Q: The target is holo-[acyl-carrier-protein] synthase from Phoenicibacter congonensis, the enzyme that loads the phosphopantetheine arm onto acyl carrier protein. The binder is an 87-residue minibinder. What are the two sequences?

A: Here they are in full.
Target: MQEVVDQALSIHTNSEKLGLGVDVVGIEHFKTICKRTPSFTKKMFSAAEITYANKKAEPEIHLAARFAAKEAVLKALGVGFAKGVGYRDVEVKVDKSGMPRALLYNEAQKIAEKLGVTDIPISISHTKTEAVCVAIAITKASIEAKEKTKVAANEVTEQFKALRKGL
Starting binder: GPEERERAKYVELLDALEAFNEAVDAVEGSEDPDAAIRRAKREEREVKRLMRKASPETRRKVLLGLALIELKLALIVKIVEERRAAQ

In silico complex, binder last:
């Protein structure tokens, strides 16, 4: 947990100007929130997200991943808990290729439109104990995607430096 | 000893992450982007296979790096798909 959090904090420090968002969710912490607040799941997730997660062996891992994705997407938009933005404004769907996609609604959609954001590609990864999502906001598909690929590549390079440092 | 075996697994996982990253980087310049994407996805599956065998601590160390390489692939796939749609 601590190492992943430290890595995510490094990305947050550098990434807000670049439209990159990252979030990490502890699975056991997420389960505790769900138990303490019985309506939490219905408030935070669409019916489709709940249905998808319930098809999996460990639904809470997949819901925690969606929660991390909602946070990462909002961070990529730079909204920072803007008034009127809710977690149901972001929905994660898996397309036919198996890739997760972020869909925006309501206030989050309006903010993205004002910023000229046309898509927010995401990546979700998890273990039994943590889920992480990285998201990046792009304004024009081909041109901005190339520039944002360089942003992601720089962060990958920094991750490899950190991971190999103790070798 | 146990520590040397876990370090060896960690190094193997880092090498697999590098191979995945290199396969993703190779897509944009490829004469056959679809084949290059399939190769990158095979490397991704190999990383995930090795992660399942690794300790929880080792998996936590690499999780964010894996997510970042996967994001890079998603961006490159988007570029390839949009070039195809524009033709």
């Amino acid at each position: 947990m601590q190492e992943v959090v430290d890595q995510a904090l490094s990305i947050h420090t550098n990434s807000e100007k670049l439209g990159l968002g990252v979030d990490v969710v502890g699975i056991e912490h997420f389960k505790t929130i769900c138990k303490r607040t019985p309506s939490f799941t219905k408030k935070m997730f669409s019916a489709a997200e709940i249905t998808y997660a319930n098809k999996k062996a460990e639904p809470e891992i997949h819901l925690a991943a969606r929660f991390a994705a909602k946070e990462a997407v909002l961070k990529a938009l730079g909204v920072g808990f803007a008034k009127g933005v809710g977690y149901r404004d972001v929905e994660v769907k898996v397309d036919k290729s198996g890739m997760p996609r972020a869909l925006l609604y309501n206030e989050a959609q309006k903010i993205a439109e004002k910023l000229g954001v046309t898509d927010i590609p995401i990546s979700i990864s998890h273990t039994k104990t943590e889920a992480v999502c990285v998201a990046i906001a792009i304004t024009k598909a081909s041109i901005e995607a190339k520039e944002k690929t360089k942003v992601a590549a720089n962060e990958v390079t920094e991750q490899f430096k950190a991971l190999r440092k103790g070798l | 000893g146990p520590e040397e075996r876990e370090r060896a697994k960690y190094v193997e996982l880092l090498d697999a992450l590098e191979a995945f990253n290199e396969a993703v980087d190779a897509v944009e310049g490829s004469e056959d982007p679809d084949a290059a994407i399939r190769r990158a996805k095979r490397e991704e599956r190999e990383v995930k296979r090795l992660m399942r065998k690794a300790s929880p601590e080792t998996r936590r160390k690499v999780l964010l790096g894996l997510a970042l390489i996967e994001l890079k692939l998603a961006l490159i796939v988007k570029i390839v798909e949009e070039r195809r749609a524009a033709q």

Q: Where does the binder sit, and how are designs judged?

A: It uses its first and third helices. Helix 1 runs along the target's C-terminal helix, near Phe160, Leu163, Arg164 and Leu167. Helix 3 crosses a strand at Ser123 to Ser125 and reaches the helix carrying Lys146, Thr149 and Ala153. Everything here is computed, not measured: a structure prediction model supplies the poses, and its interface score, not a binding experiment, ranks each design against the incumbent.

Q: Start with L63F. Leu63, on helix 3, touches the target's Ser125, His126, Thr127, Glu130 and Val132. What does a larger aromatic ring do there?

A: The design ranks worse, so the starting sequence remains the incumbent. Phe63 gains Val4 but loses Ser125 and His126. The ring is probably too bulky to settle where leucine does.

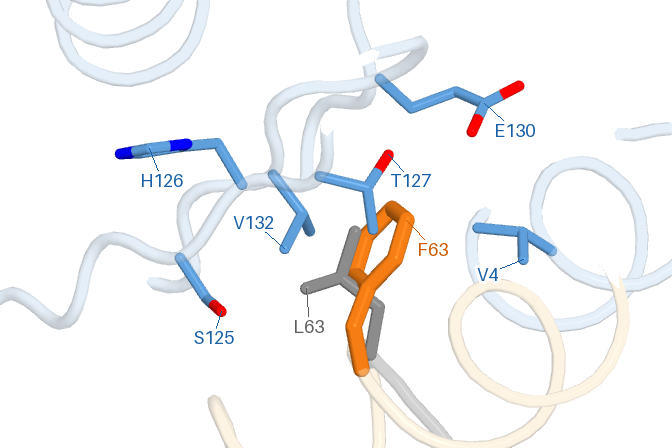
L63F in close-up, old side chain gray and new one orange, with the target's Val4, Ser125, His126, Thr127, Glu130 and Val132 in blue. In every panel, a dashed line is a polar contact in that particular model; the text counts only contacts that most of the models share.

Q: And L63I, which keeps the side chain aliphatic and the same size, but branches it closer to the backbone?

A: Predicted binding is essentially unchanged, and the incumbent stays. Ile63 picks up Val4, gives up Glu130 and keeps the rest of leucine's neighbors. Similar size and greasiness plausibly explain the tie.

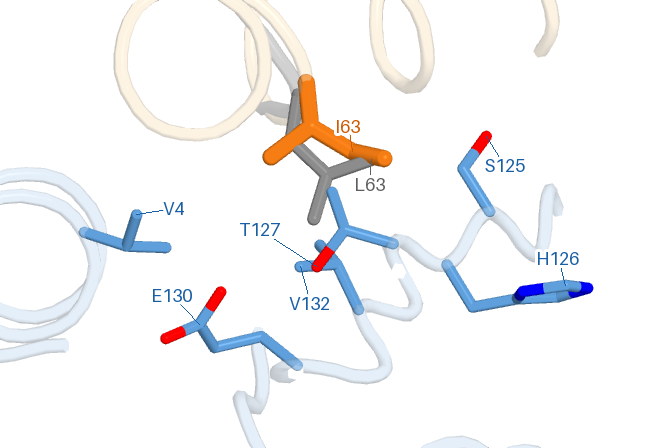
L63I, with the target's Val4, Ser125, His126, Thr127, Glu130 and Val132.

Q: The next design pairs E18D with G65A. Glu18 on helix 1 lies against the target's Phe160, while Gly65 on helix 3 only grazes Gln159. What follows?

A: The score hardly moves, and neither substitution is carried forward. Asp18 forms a salt bridge with the target's Arg164, and Ala65 reaches Phe160 and Leu163. Elsewhere, though, Tyr10 loses its hydrogen bond to the backbone of Leu163, and Val11 and Leu14 each lose a contact. Gains and losses may simply cancel.

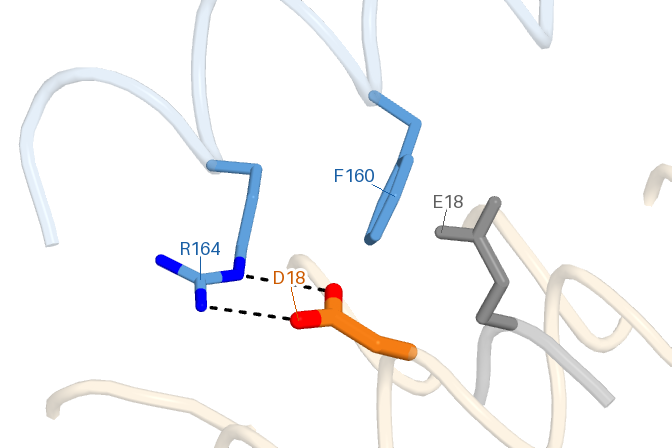
E18D, with the target's Phe160 and Arg164.

Q: Now L14F joins L63F. Leu14 on helix 1 rests on the target's Leu163, Arg164 and Leu167; Leu63 has the neighbors already described. How does the pair do?

A: It underperforms in silico, and the incumbent holds. The model gives no reliable placement for either ring, so contacts cannot explain the result. L63F also ranks worse alone, which leaves the share owed to Phe14 unknown.

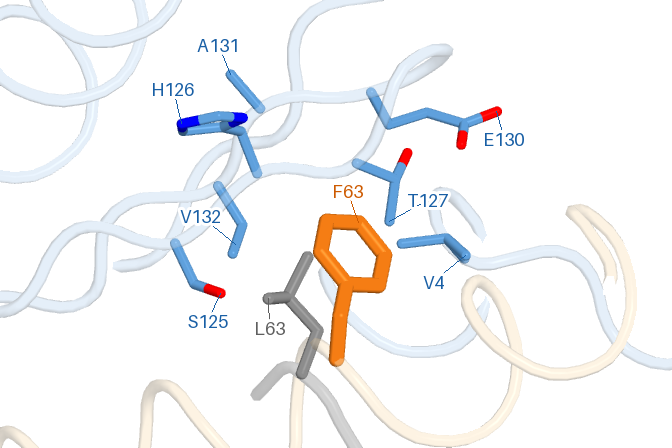
L63F in the paired design, with the target's Val4, Ser125, His126, Thr127, Glu130, Ala131 and Val132.

Q: What about L75Q? Leu75 on helix 3 sits among the target's Pro121, Ile136, Ala145, Lys148 and Thr149.

A: This design is inferior by the score and is set aside. Gln75 keeps only Pro121 of those neighbors. A polar amide probably suits this largely nonpolar pocket less well than leucine does.

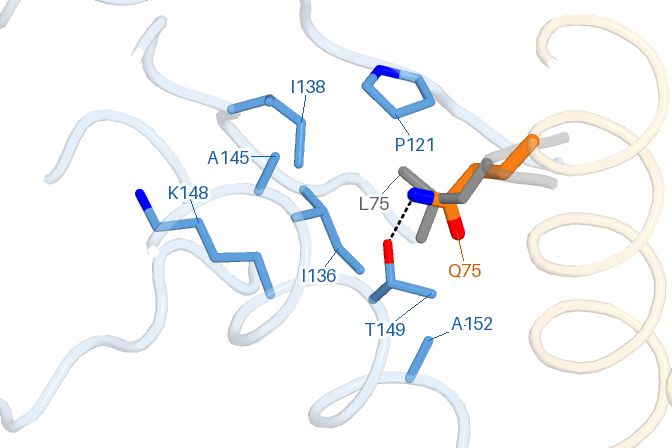
L75Q, with the target's Pro121, Ile136, Ile138, Ala145, Lys148, Thr149 and Ala152.

Q: R59Q removes a positive charge. Arg59, at the start of helix 3's contact surface, lies against the target's Thr127. Does the charge matter?

A: The design ranks better and becomes the new incumbent, with Gln59 in place. Gln59 touches the same Thr127, and nearby contacts are lost rather than gained, so the contacts don't account for the improvement.

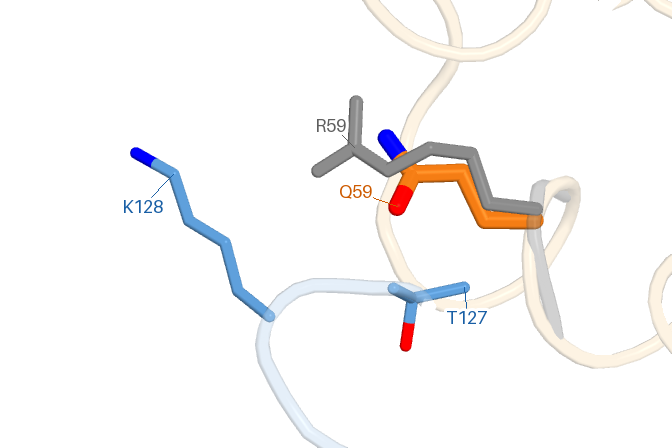
R59Q, with the target's Thr127 and Lys128.

Q: On that background comes L63M. Leu63 still touches Ser125, His126, Thr127, Glu130 and Val132. Can a longer, more flexible side chain replace it?

A: Predicted binding comes out level, and the incumbent keeps Leu63. Met63 retains all of leucine's neighbors and adds Val4 and Ala131. Its extra reach brings no predicted advantage, perhaps because a flexible chain has more freedom to give up on binding.

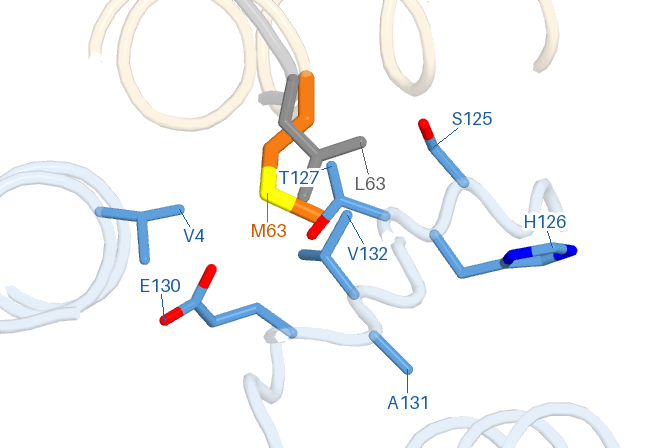
L63M on the Gln59 background, with the target's Val4, Ser125, His126, Thr127, Glu130, Ala131 and Val132.

Q: Next, Y10F and E70R together. Tyr10 on helix 1 touches the target's Leu163 and Leu167, and its side chain hydrogen-bonds to the backbone of Leu163. Glu70 on helix 3 hydrogen-bonds to Ser125. What changes?

A: The pair outperforms the incumbent and replaces it. Phe10 keeps the leucine contacts without the hydrogen bond. Arg70 still bonds to Ser125 and adds a hydrogen bond to the backbone of Ile124. That added bond is a plausible source of the gain, but the design doesn't separate the two substitutions.

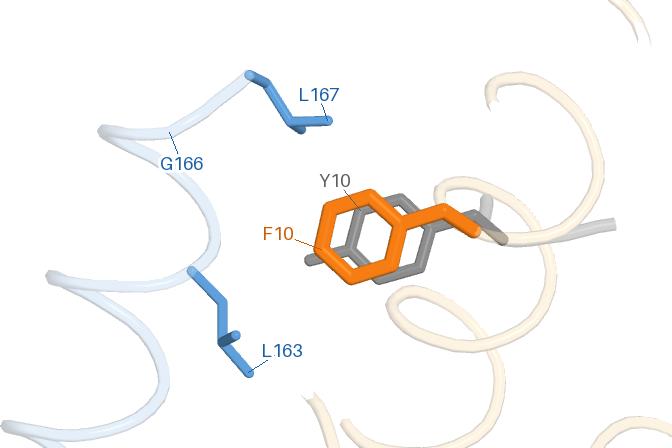
Y10F, with the target's Leu163, Gly166 and Leu167.

Q: L68H and R70K come next. Leu68 on helix 3 touches the target's Ile11, Val134, Glu155 and Gln159; Arg70 bonds to Ser125 and the backbone of Ile124. Are these swaps tolerated?

A: They are, in the sense that the score is about level; the incumbent is retained. His68 loses Ile11 but keeps its other neighbors, and Lys70 makes the same hydrogen bonds as Arg70. A positively charged side chain of either kind appears able to serve at position 70.

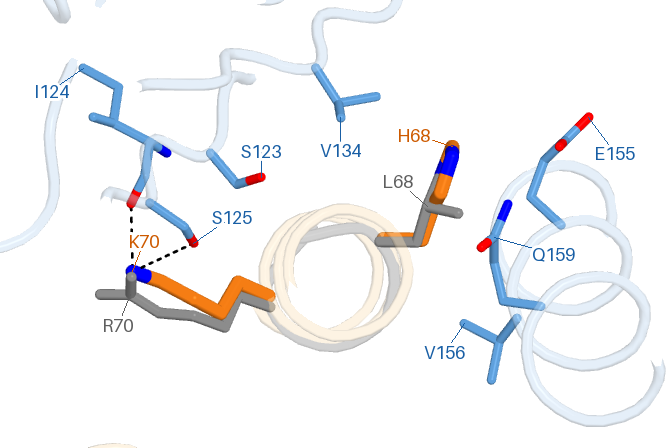
L68H and R70K, with the target's Ser123, Ile124, Ser125, Val134, Glu155, Val156 and Gln159.

Q: R60Y and A67Y put two tyrosines on helix 3. Arg60 lies by the target's Val4 and Glu130. Ala67 rests on Val134, and its backbone hydrogen-bonds to Ser123. Is there room?

A: Predicted binding is sharply reduced, and the incumbent stands. Neither tyrosine is placed with confidence. Crowding at Ala67, which sits close to the strand, is a reasonable suspicion, but the two substitutions are not tested apart.

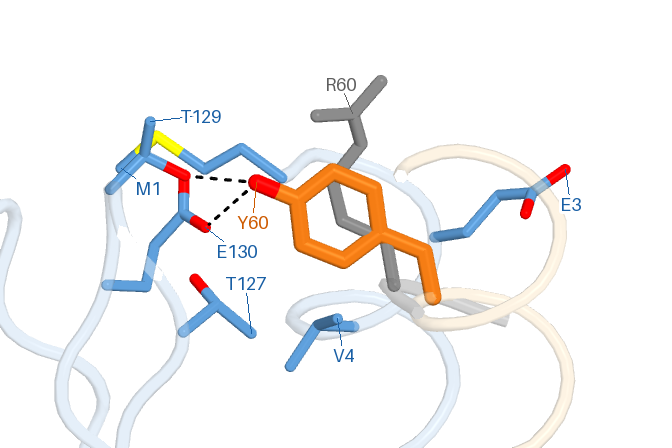
R60Y, with the target's Met1, Glu3, Val4, Thr127, Thr129 and Glu130.

Q: Then a triple: R60F, L63A and A67Q. The old residues are the same Arg60 and Ala67, plus Leu63 with its cluster around Thr127 and Val132. What does the model say?

A: It ranks this design far worse, and nothing is carried forward. Phe60 touches Val24 and Glu130. Gln67 gains hydrogen bonds to Ser123 and Ser125, yet Ala63 leaves only a faint touch on Thr127 and Val132. The lost nonpolar bulk at position 63 probably contributes, though the triple cannot assign blame.

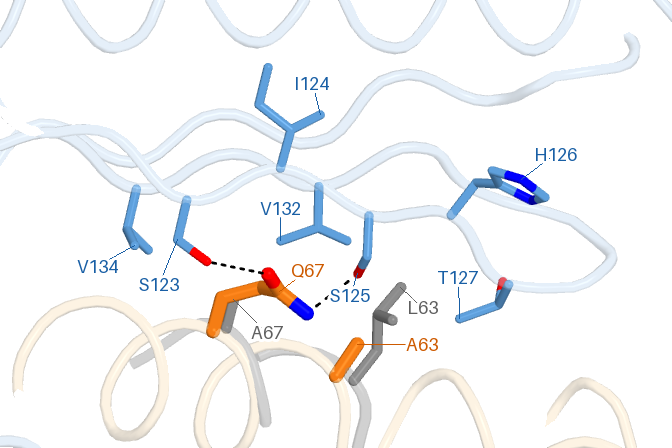
A67Q and L63A, with the target's Ser123, Ile124, Ser125, His126, Thr127, Val132 and Val134.

Q: E28W and L75M are paired next. Glu28 on helix 1 forms a salt bridge with the target's Lys146, and Leu75 touches Pro121, Ile136, Lys148 and Thr149. Does the design hold up?

A: It scores on a par with the incumbent, which is kept. Trp28 swaps the salt bridge for contact with Lys146 and Thr149, while Met75 keeps every neighbor leucine had. Methionine's nonpolar character likely helps it fit that pocket.

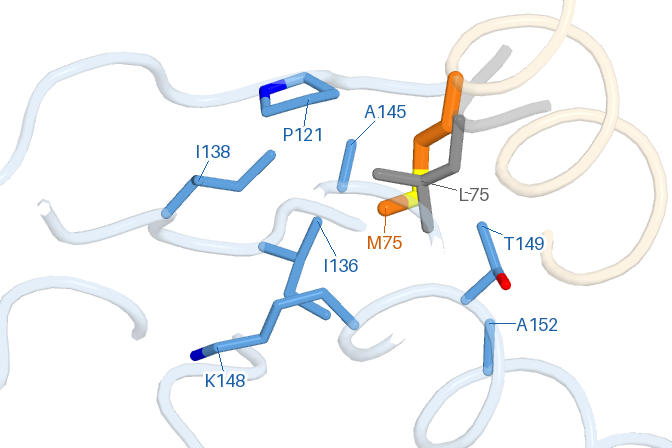
L75M, with the target's Pro121, Ile136, Ile138, Ala145, Lys148, Thr149 and Ala152.

Q: L63M returns, now on the background carrying Phe10 and Arg70. Leu63 has its usual neighbors: Ser125, His126, Thr127, Glu130 and Val132. Is the answer the same?

A: No. This time the methionine design ranks worse, so Leu63 stays. Met63 reaches Val4 and Ala131 but loses Ser125. That is a small difference, and the contacts don't clearly explain why the substitution is neutral earlier and unfavorable here.

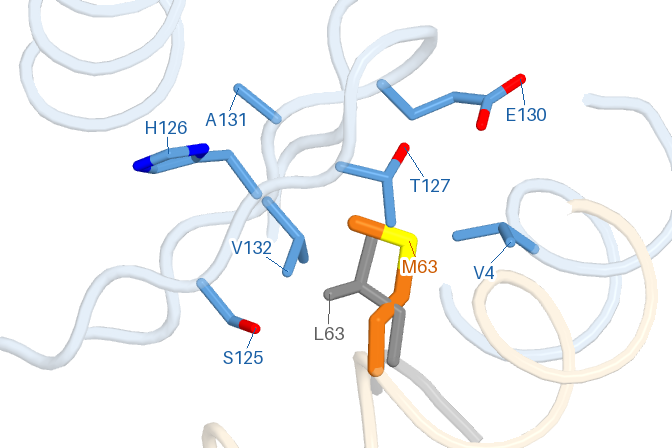
L63M on the Phe10 and Arg70 background, with the target's Val4, Ser125, His126, Thr127, Glu130, Ala131 and Val132.

Q: Another triple: V62T, R70K and K72Y. Val62 on helix 3 only brushes the target's Leu163. Arg70 makes its hydrogen bonds to Ser125 and the backbone of Ile124, and Lys72 touches Thr149 and Ala153. What happens?

A: The design is far superior by the score and becomes the incumbent. Thr62 now meets Phe160, Lys70 preserves the hydrogen bonds, and Tyr72 lies against Lys146, Lys150 and Ala153. Replacing a lysine near target lysines with an aromatic ring removes like-charge repulsion, a likely benefit. Still, the three arrive together, so none can claim the gain from this design alone.

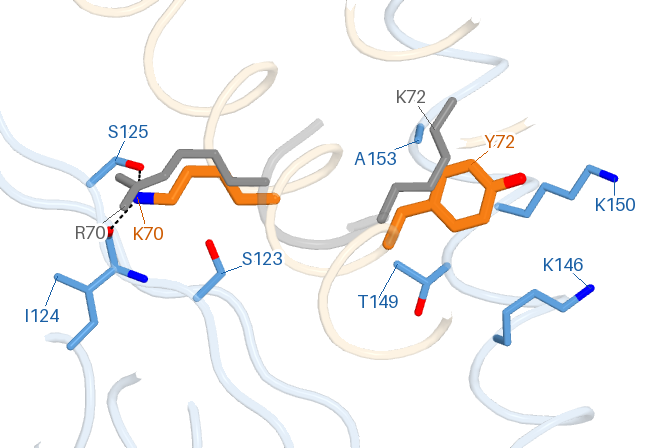
K72Y and R70K, with the target's Ser123, Ile124, Ser125, Lys146, Thr149, Lys150 and Ala153.

Q: L63K with K70A moves a positive charge. Leu63 keeps its familiar neighbors, and Lys70 holds Ser125 and the backbone of Ile124. What is the effect?

A: Predicted binding falls far below the incumbent, which remains in place. Neither new side chain is placed reliably. Alanine cannot make lysine's side-chain hydrogen bonds, and a charged lysine is a poor stand-in for nonpolar leucine; either loss could matter, and the design doesn't separate them.

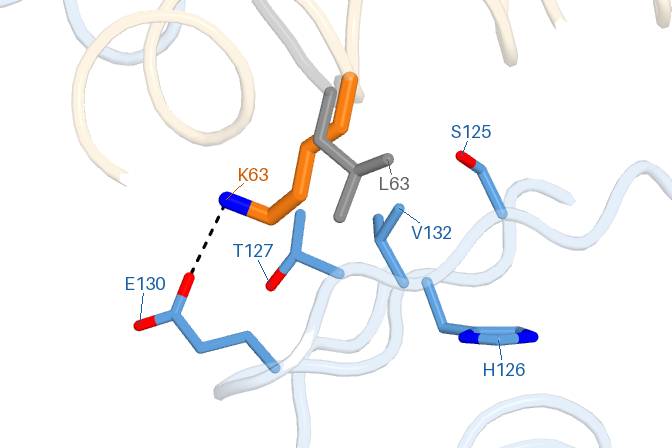
L63K, with the target's Ser125, His126, Thr127, Glu130 and Val132.

Q: Y72V tests position 72 by itself. Tyr72 touches the target's Lys146, Lys150 and Ala153. Is a smaller nonpolar residue enough?

A: By the score, it is not: the design ranks far worse, and Tyr72 stays. Val72 touches only Ala152 and Ala153, and the neighboring Glu28 loses its salt bridge with Lys150. Valine is probably too short to cover the lysines as tyrosine does. Because this is a single substitution, the drop belongs to position 72.

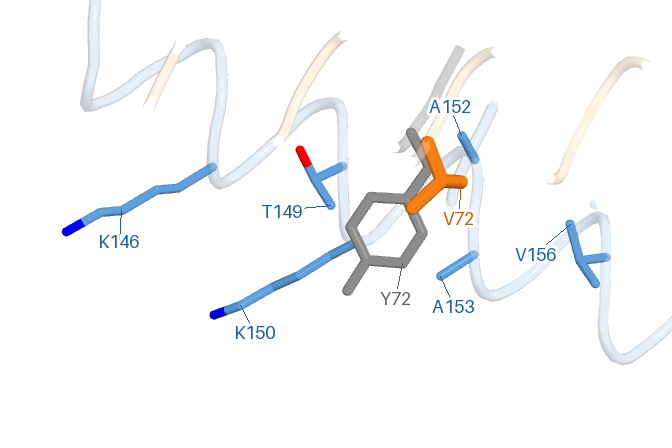
Y72V, with the target's Lys146, Thr149, Lys150, Ala152, Ala153 and Val156.

Q: M51W goes to helix 2, which is mostly away from the target. Met51 has only a marginal touch on Thr127. Does a large ring there add anything useful?

A: It adds contact but not rank: the design underperforms the incumbent and is dropped. Trp51 rests on Thr127, while Gln59 loses that same residue and Glu28 loses its salt bridge with Lys150. The bulky ring may displace Gln59, though the contacts leave the cause uncertain.

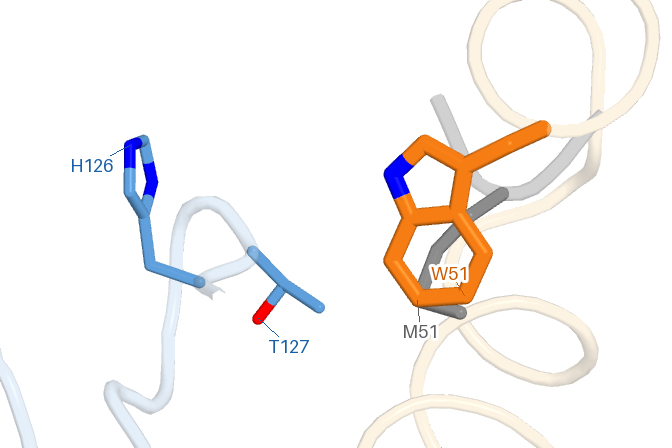
M51W, with the target's His126 and Thr127.

Q: E57G and L64N are both on helix 3. Glu57 has no lasting contact with the target, whereas Leu64 sits against Ile11, His12 and Val22. How does this pair fare?

A: It ranks worse, and the incumbent is unchanged. Asn64 makes only weak contact with Leu9, Val24 and Val132, and Gly57 still has no steady partner. A polar side chain probably fits this greasy spot poorly, but glycine can also loosen a helix, so the blame stays shared.

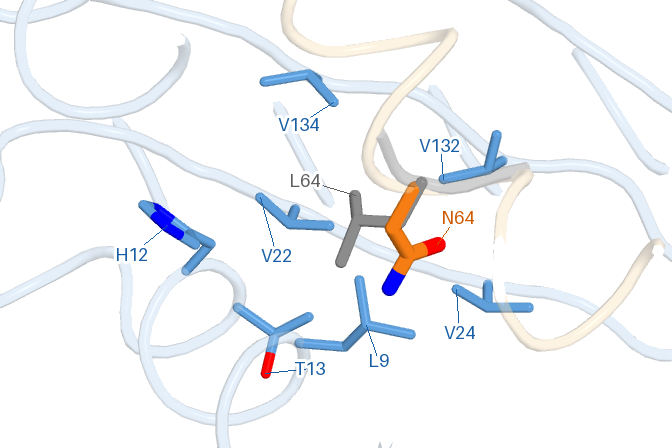
L64N, with the target's Leu9, His12, Thr13, Val22, Val24, Val132 and Val134.

Q: Which design finishes as the best?

A: The one that introduced Thr62, Lys70 and Tyr72, on top of Gln59 and Phe10. It ranks far better than the starting design, and its interface is predicted with confidence.
Final binder: GPEERERAKFVELLDALEAFNEAVDAVEGSEDPDAAIRRAKREEREVKRLMRKASPETQRKTLLGLALIKLYLALIVKIVEERRAAQ

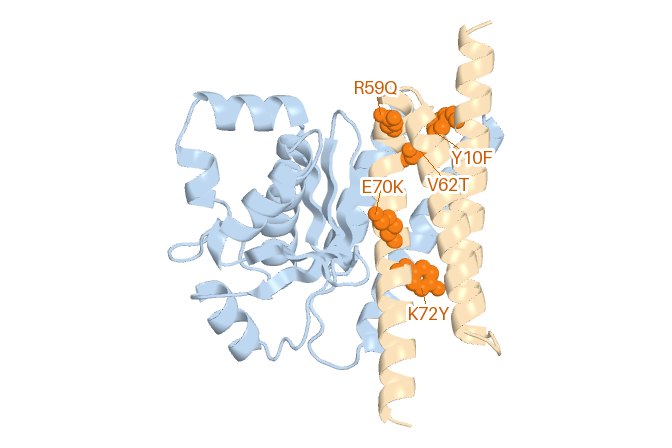
The whole final complex, target pale blue and binder pale orange, with the side chains that differ from the start as orange spheres.

Q: What, then, does this target want from a binder?

A: The predictions favor a nonpolar core on helix 3, ringed by charges that match the target's.

At position 63, leucine is the safest choice. Isoleucine ties with it, methionine ties once and loses once, and phenylalanine loses; alanine and lysine appear only in combinations that rank far worse. Position 75 also favors a nonpolar chain: glutamine loses, while methionine holds level alongside E28W. Leucine looks sensible at 64, though asparagine is tested only together with E57G.

Position 72 gives the clearest lesson. Tyrosine covers Lys146 and Lys150, and cutting it back to valine costs a great deal by the score. At 70, lysine or arginine can hydrogen-bond to Ser125 and the backbone of Ile124, although their benefit is never isolated. Keeping alanine at 67 is prudent where the helix meets Ser123 and Val134, since tyrosine and glutamine there appear only in far worse combinations.

On helix 1, Phe10 keeps the contact with Leu167, and acids at 15 and 28 pair with Arg164 and with Lys146 and Lys150. The acid at 28 may not be essential, since tryptophan there, paired with L75M, ranks level. At the edge, glutamine is favored over arginine at 59.

What to avoid, on these predictions, is polar or charged groups in the leucine pockets, extra bulk at 63 or 51, and a short side chain at 72.